Designing a minibinder against Imm1

The target is the immunity protein Imm1 from Emticicia: MQVKSLIVDIETENSIFYEKIENPTLQDVLQSVDRLNGKDITMLNLLCKEENHLLCVGGGKEDYILFITFDNENFDSLCDESKSSSKEKELIIGGQLGEYPENLCNSKPEVIKAITYFFETGKPNPALSWIKE

The starting binder is: MKKKKIRFKLPKQLRKKKPTEDELKQYKKLYEEYSKNPDFKDLAKVINANLILIIRNLKRQKKRKKKKKKKK

Modelled complex:
Amino acid sequence: MQVKSLIVDIETENSIFYEKIENPTLQDVLQSVDRLNGKDITMLNLLCKEENHLLCVGGGKEDYILFITFDNENFDSLCDESKSSSKEKELIIGGQLGEYPENLCNSKPEVIKAITYFFETGKPNPALSWIKE
Amino acid sequence: MKKKKIRFKLPKQLRKKKPTEDELKQYKKLYEEYSKNPDFKDLAKVINANLILIIRNLKRQKKRKKKKKKKK
Repeated sequence: MQVKSLIVDIETENSIFYEKIENPTLQDVLQSVDRLNGKDITMLNLLCKEENHLLCVGGGKEDYILFITFDNENFDSLCDESKSSSKEKELIIGGQLGEYPENLCNSKPEVIKAITYFFETGKPNPALSWIKE
Repeated sequence: MKKKKIRFKLPKQLRKKKPTEDELKQYKKLYEEYSKNPDFKDLAKVINANLILIIRNLKRQKKRKKKKKKKK
């Protein structure tokens, strides 16, 4: 299994706490994606046994940011090439407000495709579009 | 039974509209503190994901400021 841990961030009035599932199934992961709502549950992370391998999903509802790293220095960000790279949207991710290019704000089905492939292979889905950042 | 709840209190200034250099410093400190303890290794990686987002947001803010100055 490539994915060792699934961690979901849950914001309350005064704190952020984390729910962790060790050795998650794909179903556990997809159910957690459904919990992302862009408000109080806004980030999840898939951790691998390899120290620096990580997939992060942020946002929820209609807009999802997803990136993958293998070295904590280079990032593959899921991209929707049909959207603007110059217009930005405000999203809450990990309890923080940020501005994100529209072409990095992906739909849920595309995020699910990226997550499923990463869960099975530990790699970015080659059938999807990625921007190196 | 599989789920663990780990509480981490996020300072209110980290929830402002846009990240700042001070918030970046705070997250770097948190990362360093949690990275020292093997019991919090996974939490340190989540904090690092927040760091990555903050750094990328600050870079985009800088890029926009340069573009606006060039237009003038």

All structures and effects on binding described here are computed, and none has been tested by experiment.

The first mutant, Arg7Lys, Phe8Val and Arg56Glu, is predicted to improve binding and becomes the current lead. On the binder's strand, Lys7 still rests on target Phe17, while Val8 keeps the packing on target Tyr18 and adds a backbone hydrogen bond to Ile16. On the second helix, Glu56 gives up a hydrogen bond to target Ser77 and turns a salt bridge with Glu133 into a meeting of like charges. That looks costly, so better strand pairing may be what pays.

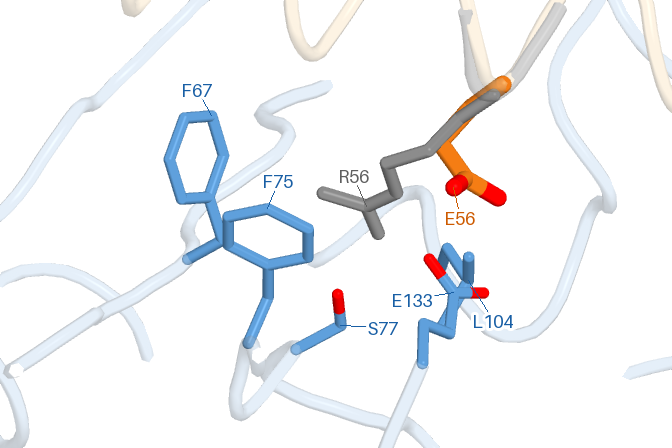
Arg56Glu near target Phe75, Ser77 and Glu133, with the old side chain gray, the new one orange and target residues blue. Here and below, any dashes link polar atoms that lie close in one sampled model; the text goes by what most predictions agree on, which may be fewer bonds.

Val8Ile, Tyr27Trp, Lys45Pro and Arg60Val together are computed to be unfavorable. Ile8 makes the same contacts as valine, and position 27 has no steady partner either way. Pro45 loses the salt bridge to target Glu51 and may strain the helix, while Val60 drops the hydrogen bond to the target's Glu99 backbone and the packing on Tyr100 and Pro101.

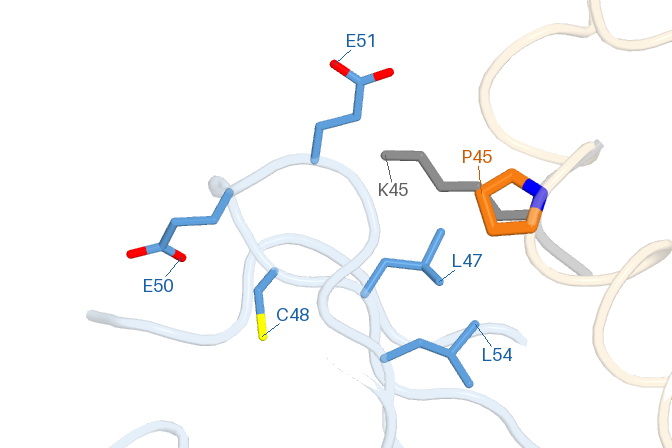
Lys45Pro beside target Leu47 and Glu51.

With Ile6Ala, Lys18Tyr, Asp42Tyr and Asn57Lys, we expect a much weaker binder. Ala6 preserves the strand pairing, but the tyrosines forfeit salt bridges, position 18 to target Glu99 and position 42 to target Lys20. Lys57 abandons asparagine's hydrogen bonds to the target's Glu99 backbone and Tyr100, reaching Gln96 and Leu97 instead. The new contacts seem poor substitutes for the old polar ones.

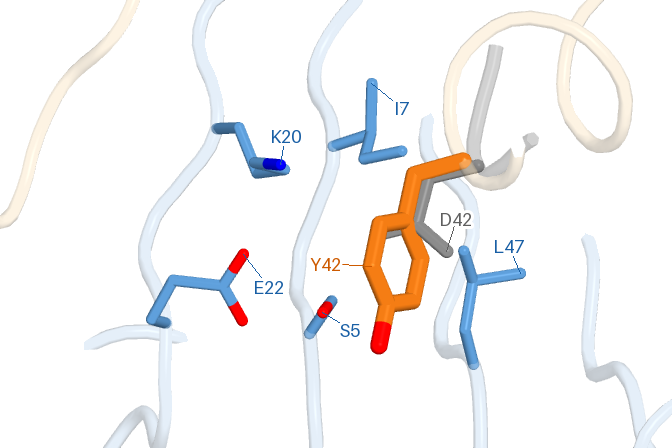
Asp42Tyr among target Ile7, Lys20 and Leu47.

Lys5Leu, Leu14Tyr and Val46Thr leave predicted binding about the same, so the current lead stays. Leu5 loses a salt bridge to target Glu19, and loop position 14 only grazes the target before and after. Thr46, shaped much like valine, stays against target Ile7 and Asn45 but lets go of Tyr18.

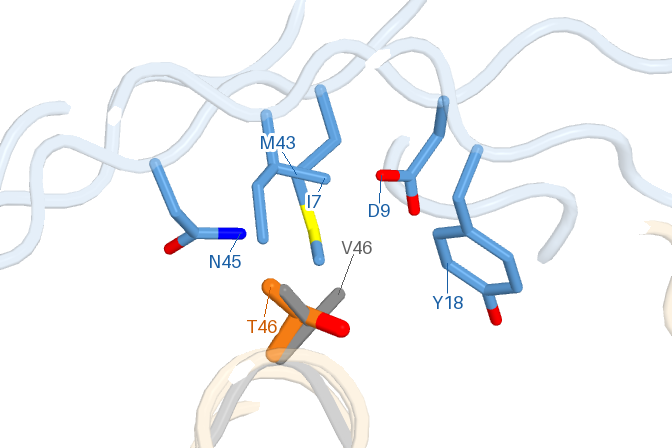
Val46Thr facing target Ile7, Tyr18 and Asn45.

Gln13His, Ile52Phe and Arg64Tyr are likewise computed to be neutral. Position 13 has no lasting contact, and Phe52 occupies isoleucine's place on target Phe67 and Phe75. Tyr64 loses the salt bridges to target Glu88 and Glu99, perhaps offset by a new one between binder Arg60 and target Glu133.

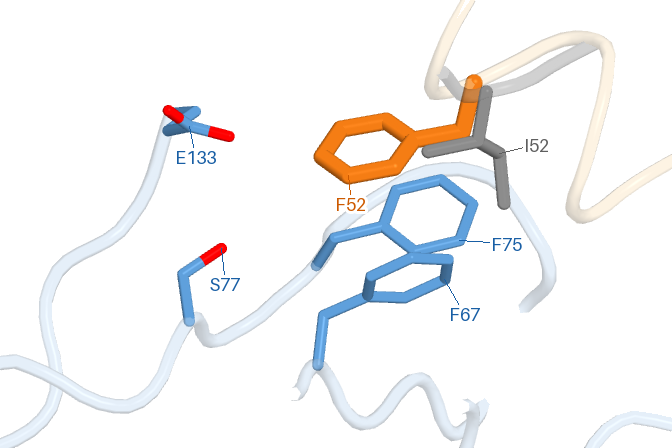
Ile52Phe against target Phe67 and Phe75.

The mutant with Gln13Asn, Leu53Phe, Ile54Val and Asn57Thr is far less likely to bind, by the model. It has no reliable placement on the target, so only the old contacts can guide us. Gln13 and Ile54 make little contact, whereas Leu53 sits on target Phe67 and Ile93, and Asn57 hydrogen bonds to Glu99 and Tyr100. Phenylalanine may crowd the first site, and threonine may be too short for the second.

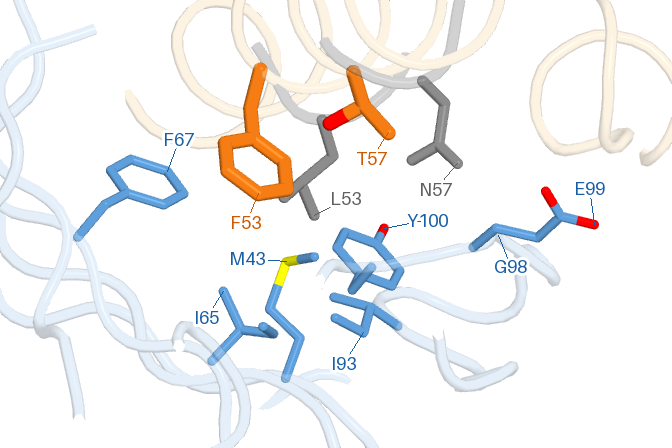
Leu53Phe and Asn57Thr with target Phe67, Ile93, Glu99 and Tyr100.

Lys41Pro, Asn48Met and Ala49Ser make no real difference to predicted binding. Met48 replaces a hydrogen bond to target Asn72 with packing, and Ser49 gains a hydrogen bond to target Asn45. Pro41 removes both a salt bridge to target Glu51 and a likely repulsion from target Lys4, so gains and losses may cancel.

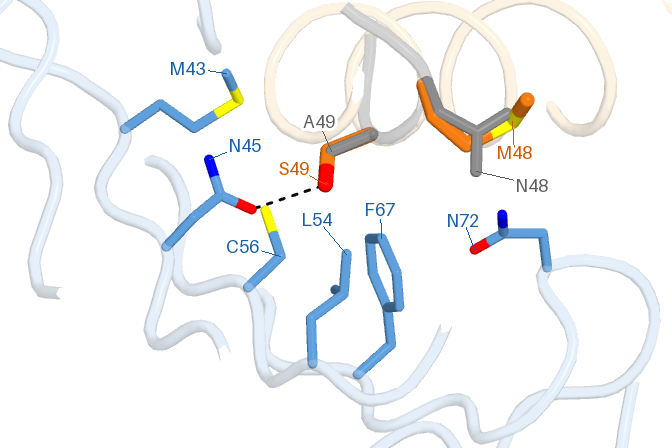
Ala49Ser and Asn48Met near target Asn45, Cys56 and Asn72.

Lys2Arg, Lys17His, Leu43Val and Arg64Lys are expected to give a stronger binder, and this becomes the current lead. Where lysine only brushed the target, Arg2 lies on Ile21 and forms a salt bridge with Asp28. In the binder's loop, His17 picks up a hydrogen bond involving backbone with target Gln96. Val43 and Lys64 keep their predecessors' partners, which points to positions 2 and 17 without separating them.

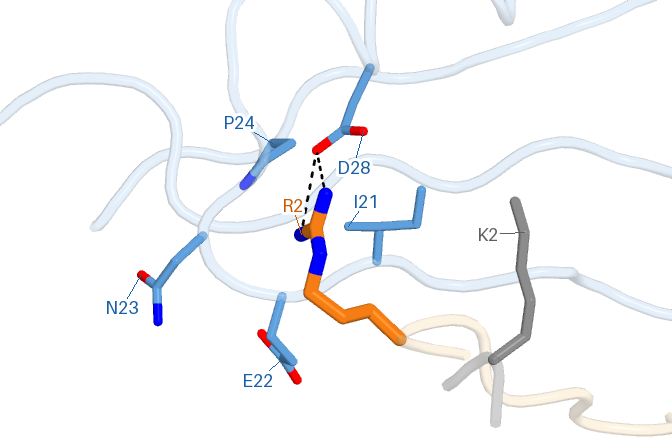
Lys2Arg alongside target Ile21 and Asp28.

Val8Phe, His17Lys, Glu56Arg and Lys64Arg, all reversions, are predicted to impair binding. Lys17 loses the bond to target Gln96, while positions 8 and 64 keep their contacts. Arg56 recovers target Ser77 and the Glu133 salt bridge, but these attractive pairings do not rescue the set.

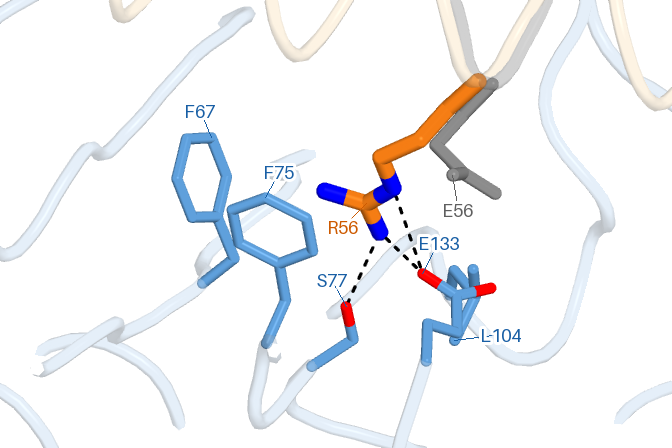
Glu56Arg near target Ser77 and Glu133.

Next, His17Leu, Lys18Arg, Pro19Gln and Asn48Ser are computed to be unfavorable. Leu17 and Gln19 form backbone hydrogen bonds with target Leu97, and Arg18 pairs with Glu90 as well as Glu99. However, binder Arg15 loses its hold on target Glu11, Lys39 and Ile92, and Ser48 no longer hydrogen bonds to target Asn72. The loop appears to settle differently, possibly helped by losing the rigid proline.

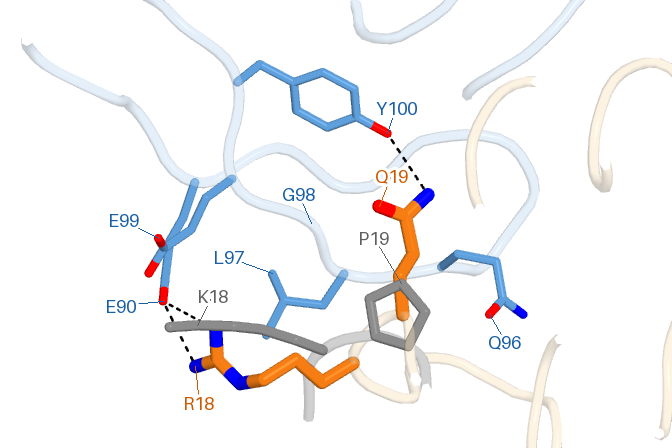
Lys18Arg and Pro19Gln by target Glu90, Leu97, Glu99 and Tyr100.

Lys4Tyr, Asp42Thr and Ile52Tyr also make binding less likely, by the model. Tyr4 retains the backbone pairing with target Lys20, and Tyr52 adds a hydrogen bond to target Glu133. Thr42 reduces the salt bridge with Lys20 to a neutral hydrogen bond, a plausible cost given the earlier Asp42Tyr mutant. Binder Arg2 also parts from target Asp28.

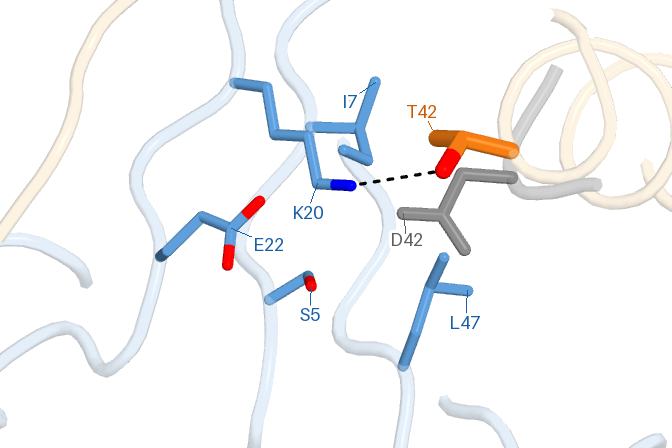
Asp42Thr beside target Ile7 and Lys20.

For Arg2Ile, Val46Ala and Glu56Lys, predicted binding is essentially unchanged. Ile2 loses the salt bridge to target Asp28, Lys56 gains one to target Glu133, and Ala46 still reaches target Ile7 and Tyr18. The changes may balance, but evidently Arg2 is dispensable here and position 56 can carry either charge.

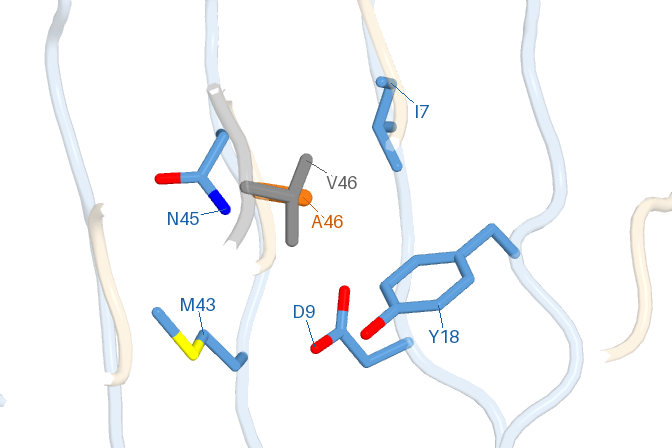
Val46Ala facing target Ile7 and Tyr18.

Arg15Leu, Lys18Ile and Ile47Val are expected to produce a weaker binder. Position 47 remains peripheral, but the loop loses its salt bridges to target Glu11 and Glu99. Leu15 lies on target Asn14, Ile16 and Gly95, and Ile18 on Leu97 and Glu99. Despite new backbone hydrogen bonds nearby, hydrophobic side chains seem ill suited to these acidic partners.

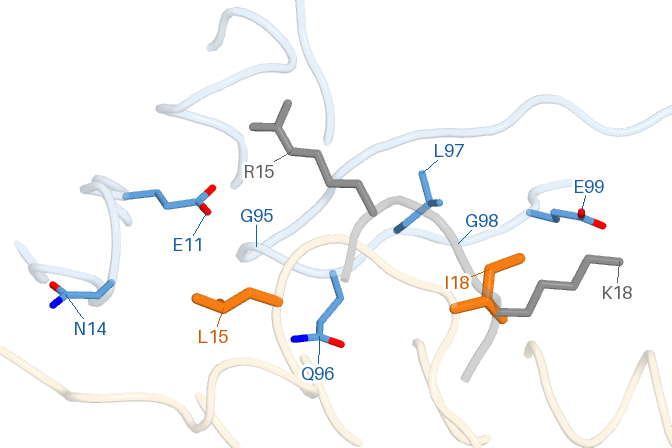
Arg15Leu and Lys18Ile near target Glu11, Leu97 and Glu99, with the old binder superimposed on the new pose.

Lys3Arg, Lys4Arg, Lys5Leu and His17Lys have little net effect on predicted binding. Arg3 trades the neighborhood of target Ile21 and Arg35 for a salt bridge with Glu19. Arg4 keeps its backbone pairing, and Leu5 leaves target Phe17. Lys17 again loses target Gln96, so that bond alone may not explain the earlier shifts.

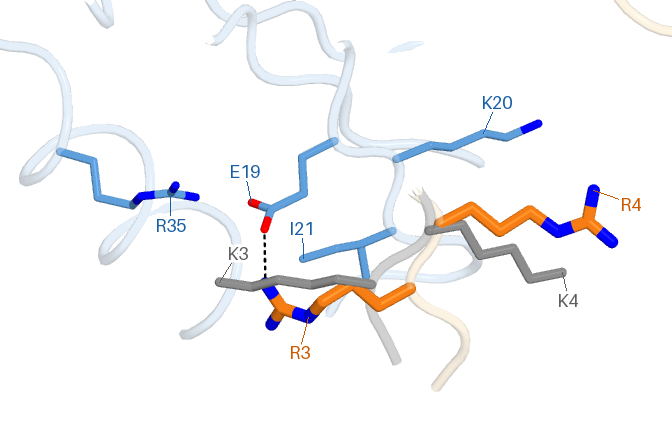
Lys3Arg and Lys4Arg along target Glu19, Lys20, Ile21 and Arg35.

Lys4Arg, Asp39Glu and Asn48Met are predicted to improve binding, giving a new current lead. Arg4 pairs with the target's Lys20 backbone as before, and position 39 has no steady contact. Met48 packs on target Asn72 in place of a hydrogen bond, and binder Ile52 now joins it. Both Lys4Arg and Asn48Met appeared in neutral mutants, so the contacts do not clearly explain the gain.

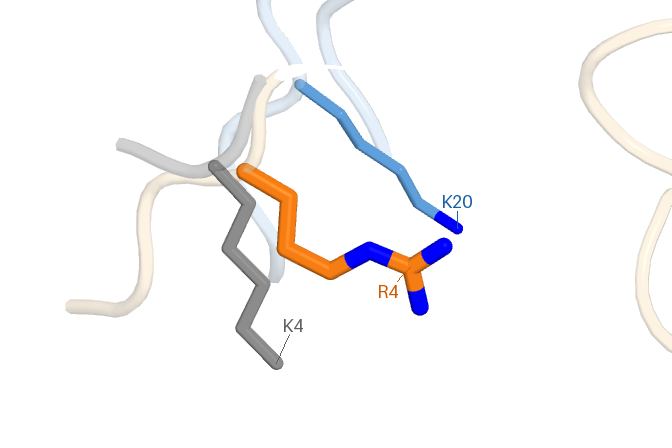
Lys4Arg next to target Lys20.

Met1Ile, Leu14Arg, Lys18His and Glu23Trp are computed to be about neutral. Arg14 adds a salt bridge to target Glu11 and hydrogen bonds to the Gly94 and Gly95 backbone, while Trp23 rests on target Gln96. Against that, Ile1 loses target Ile21 and Asp28, and His18 exchanges the salt bridge with target Glu99 for a hydrogen bond to Glu90.

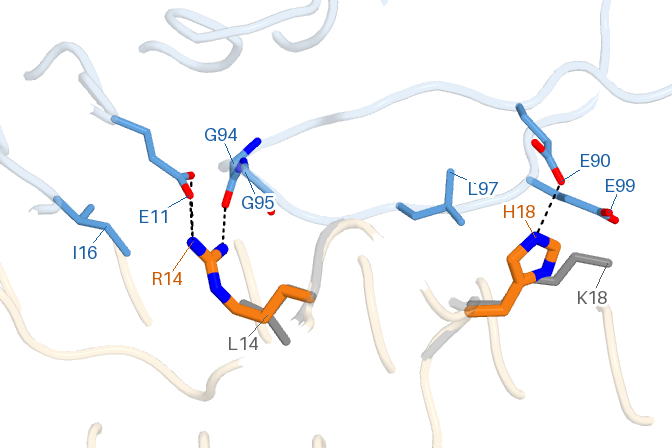
Leu14Arg and Lys18His near target Glu11, Glu90, Gly95 and Glu99.

The current lead therefore stands as the best design, predicted to bind far better than the start. It carries the swaps Lys2Arg, Lys4Arg, Arg7Lys, Phe8Val, Lys17His, Asp39Glu, Leu43Val, Asn48Met, Arg56Glu and Arg64Lys.

Its sequence is: MRKRKIKVKLPKQLRKHKPTEDELKQYKKLYEEYSKNPEFKDVAKVIMANLILIIENLKRQKKKKKKKKKKK

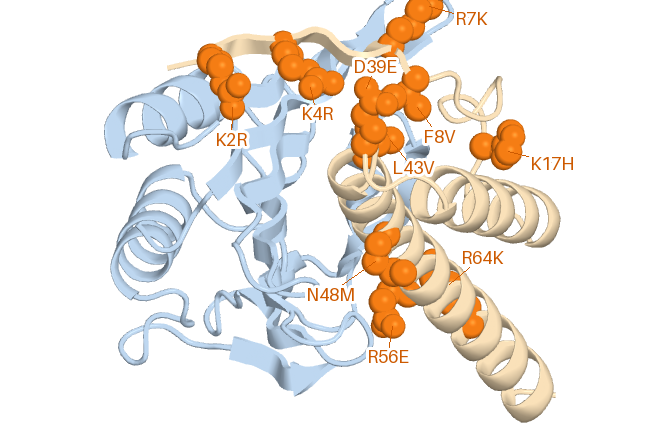
The final complex, with the target pale blue, the binder pale orange and side chains that differ from the start as orange spheres.

Because swaps always came in groups, preferences at single positions are inferences. The predictions favor a binder strand whose positions 4, 6 and 8 pair with the backbone of target Lys20, Tyr18 and Ile16, with a compact valine at 8. In the loop, they favor Arg15 against target Glu11 and Lys18 against Glu99, though histidine at 18 is tolerated alongside other swaps.

Along the helix, they favor an acid at 42 for target Lys20, small side chains at 46 and 49, and hydrophobic ones at 48, 52 and 53 over target Asn72, Phe67, Phe75 and Ile93. Asn57 and Arg60 supply hydrogen bonds around target Glu99 and Tyr100, and both of the steepest predicted losses involve replacing Asn57. The predictions argue against that replacement, extra bulk at 53, proline at 45 and hydrophobic substitutes for the loop's charges. Added salt bridges alone do not reliably improve predicted binding.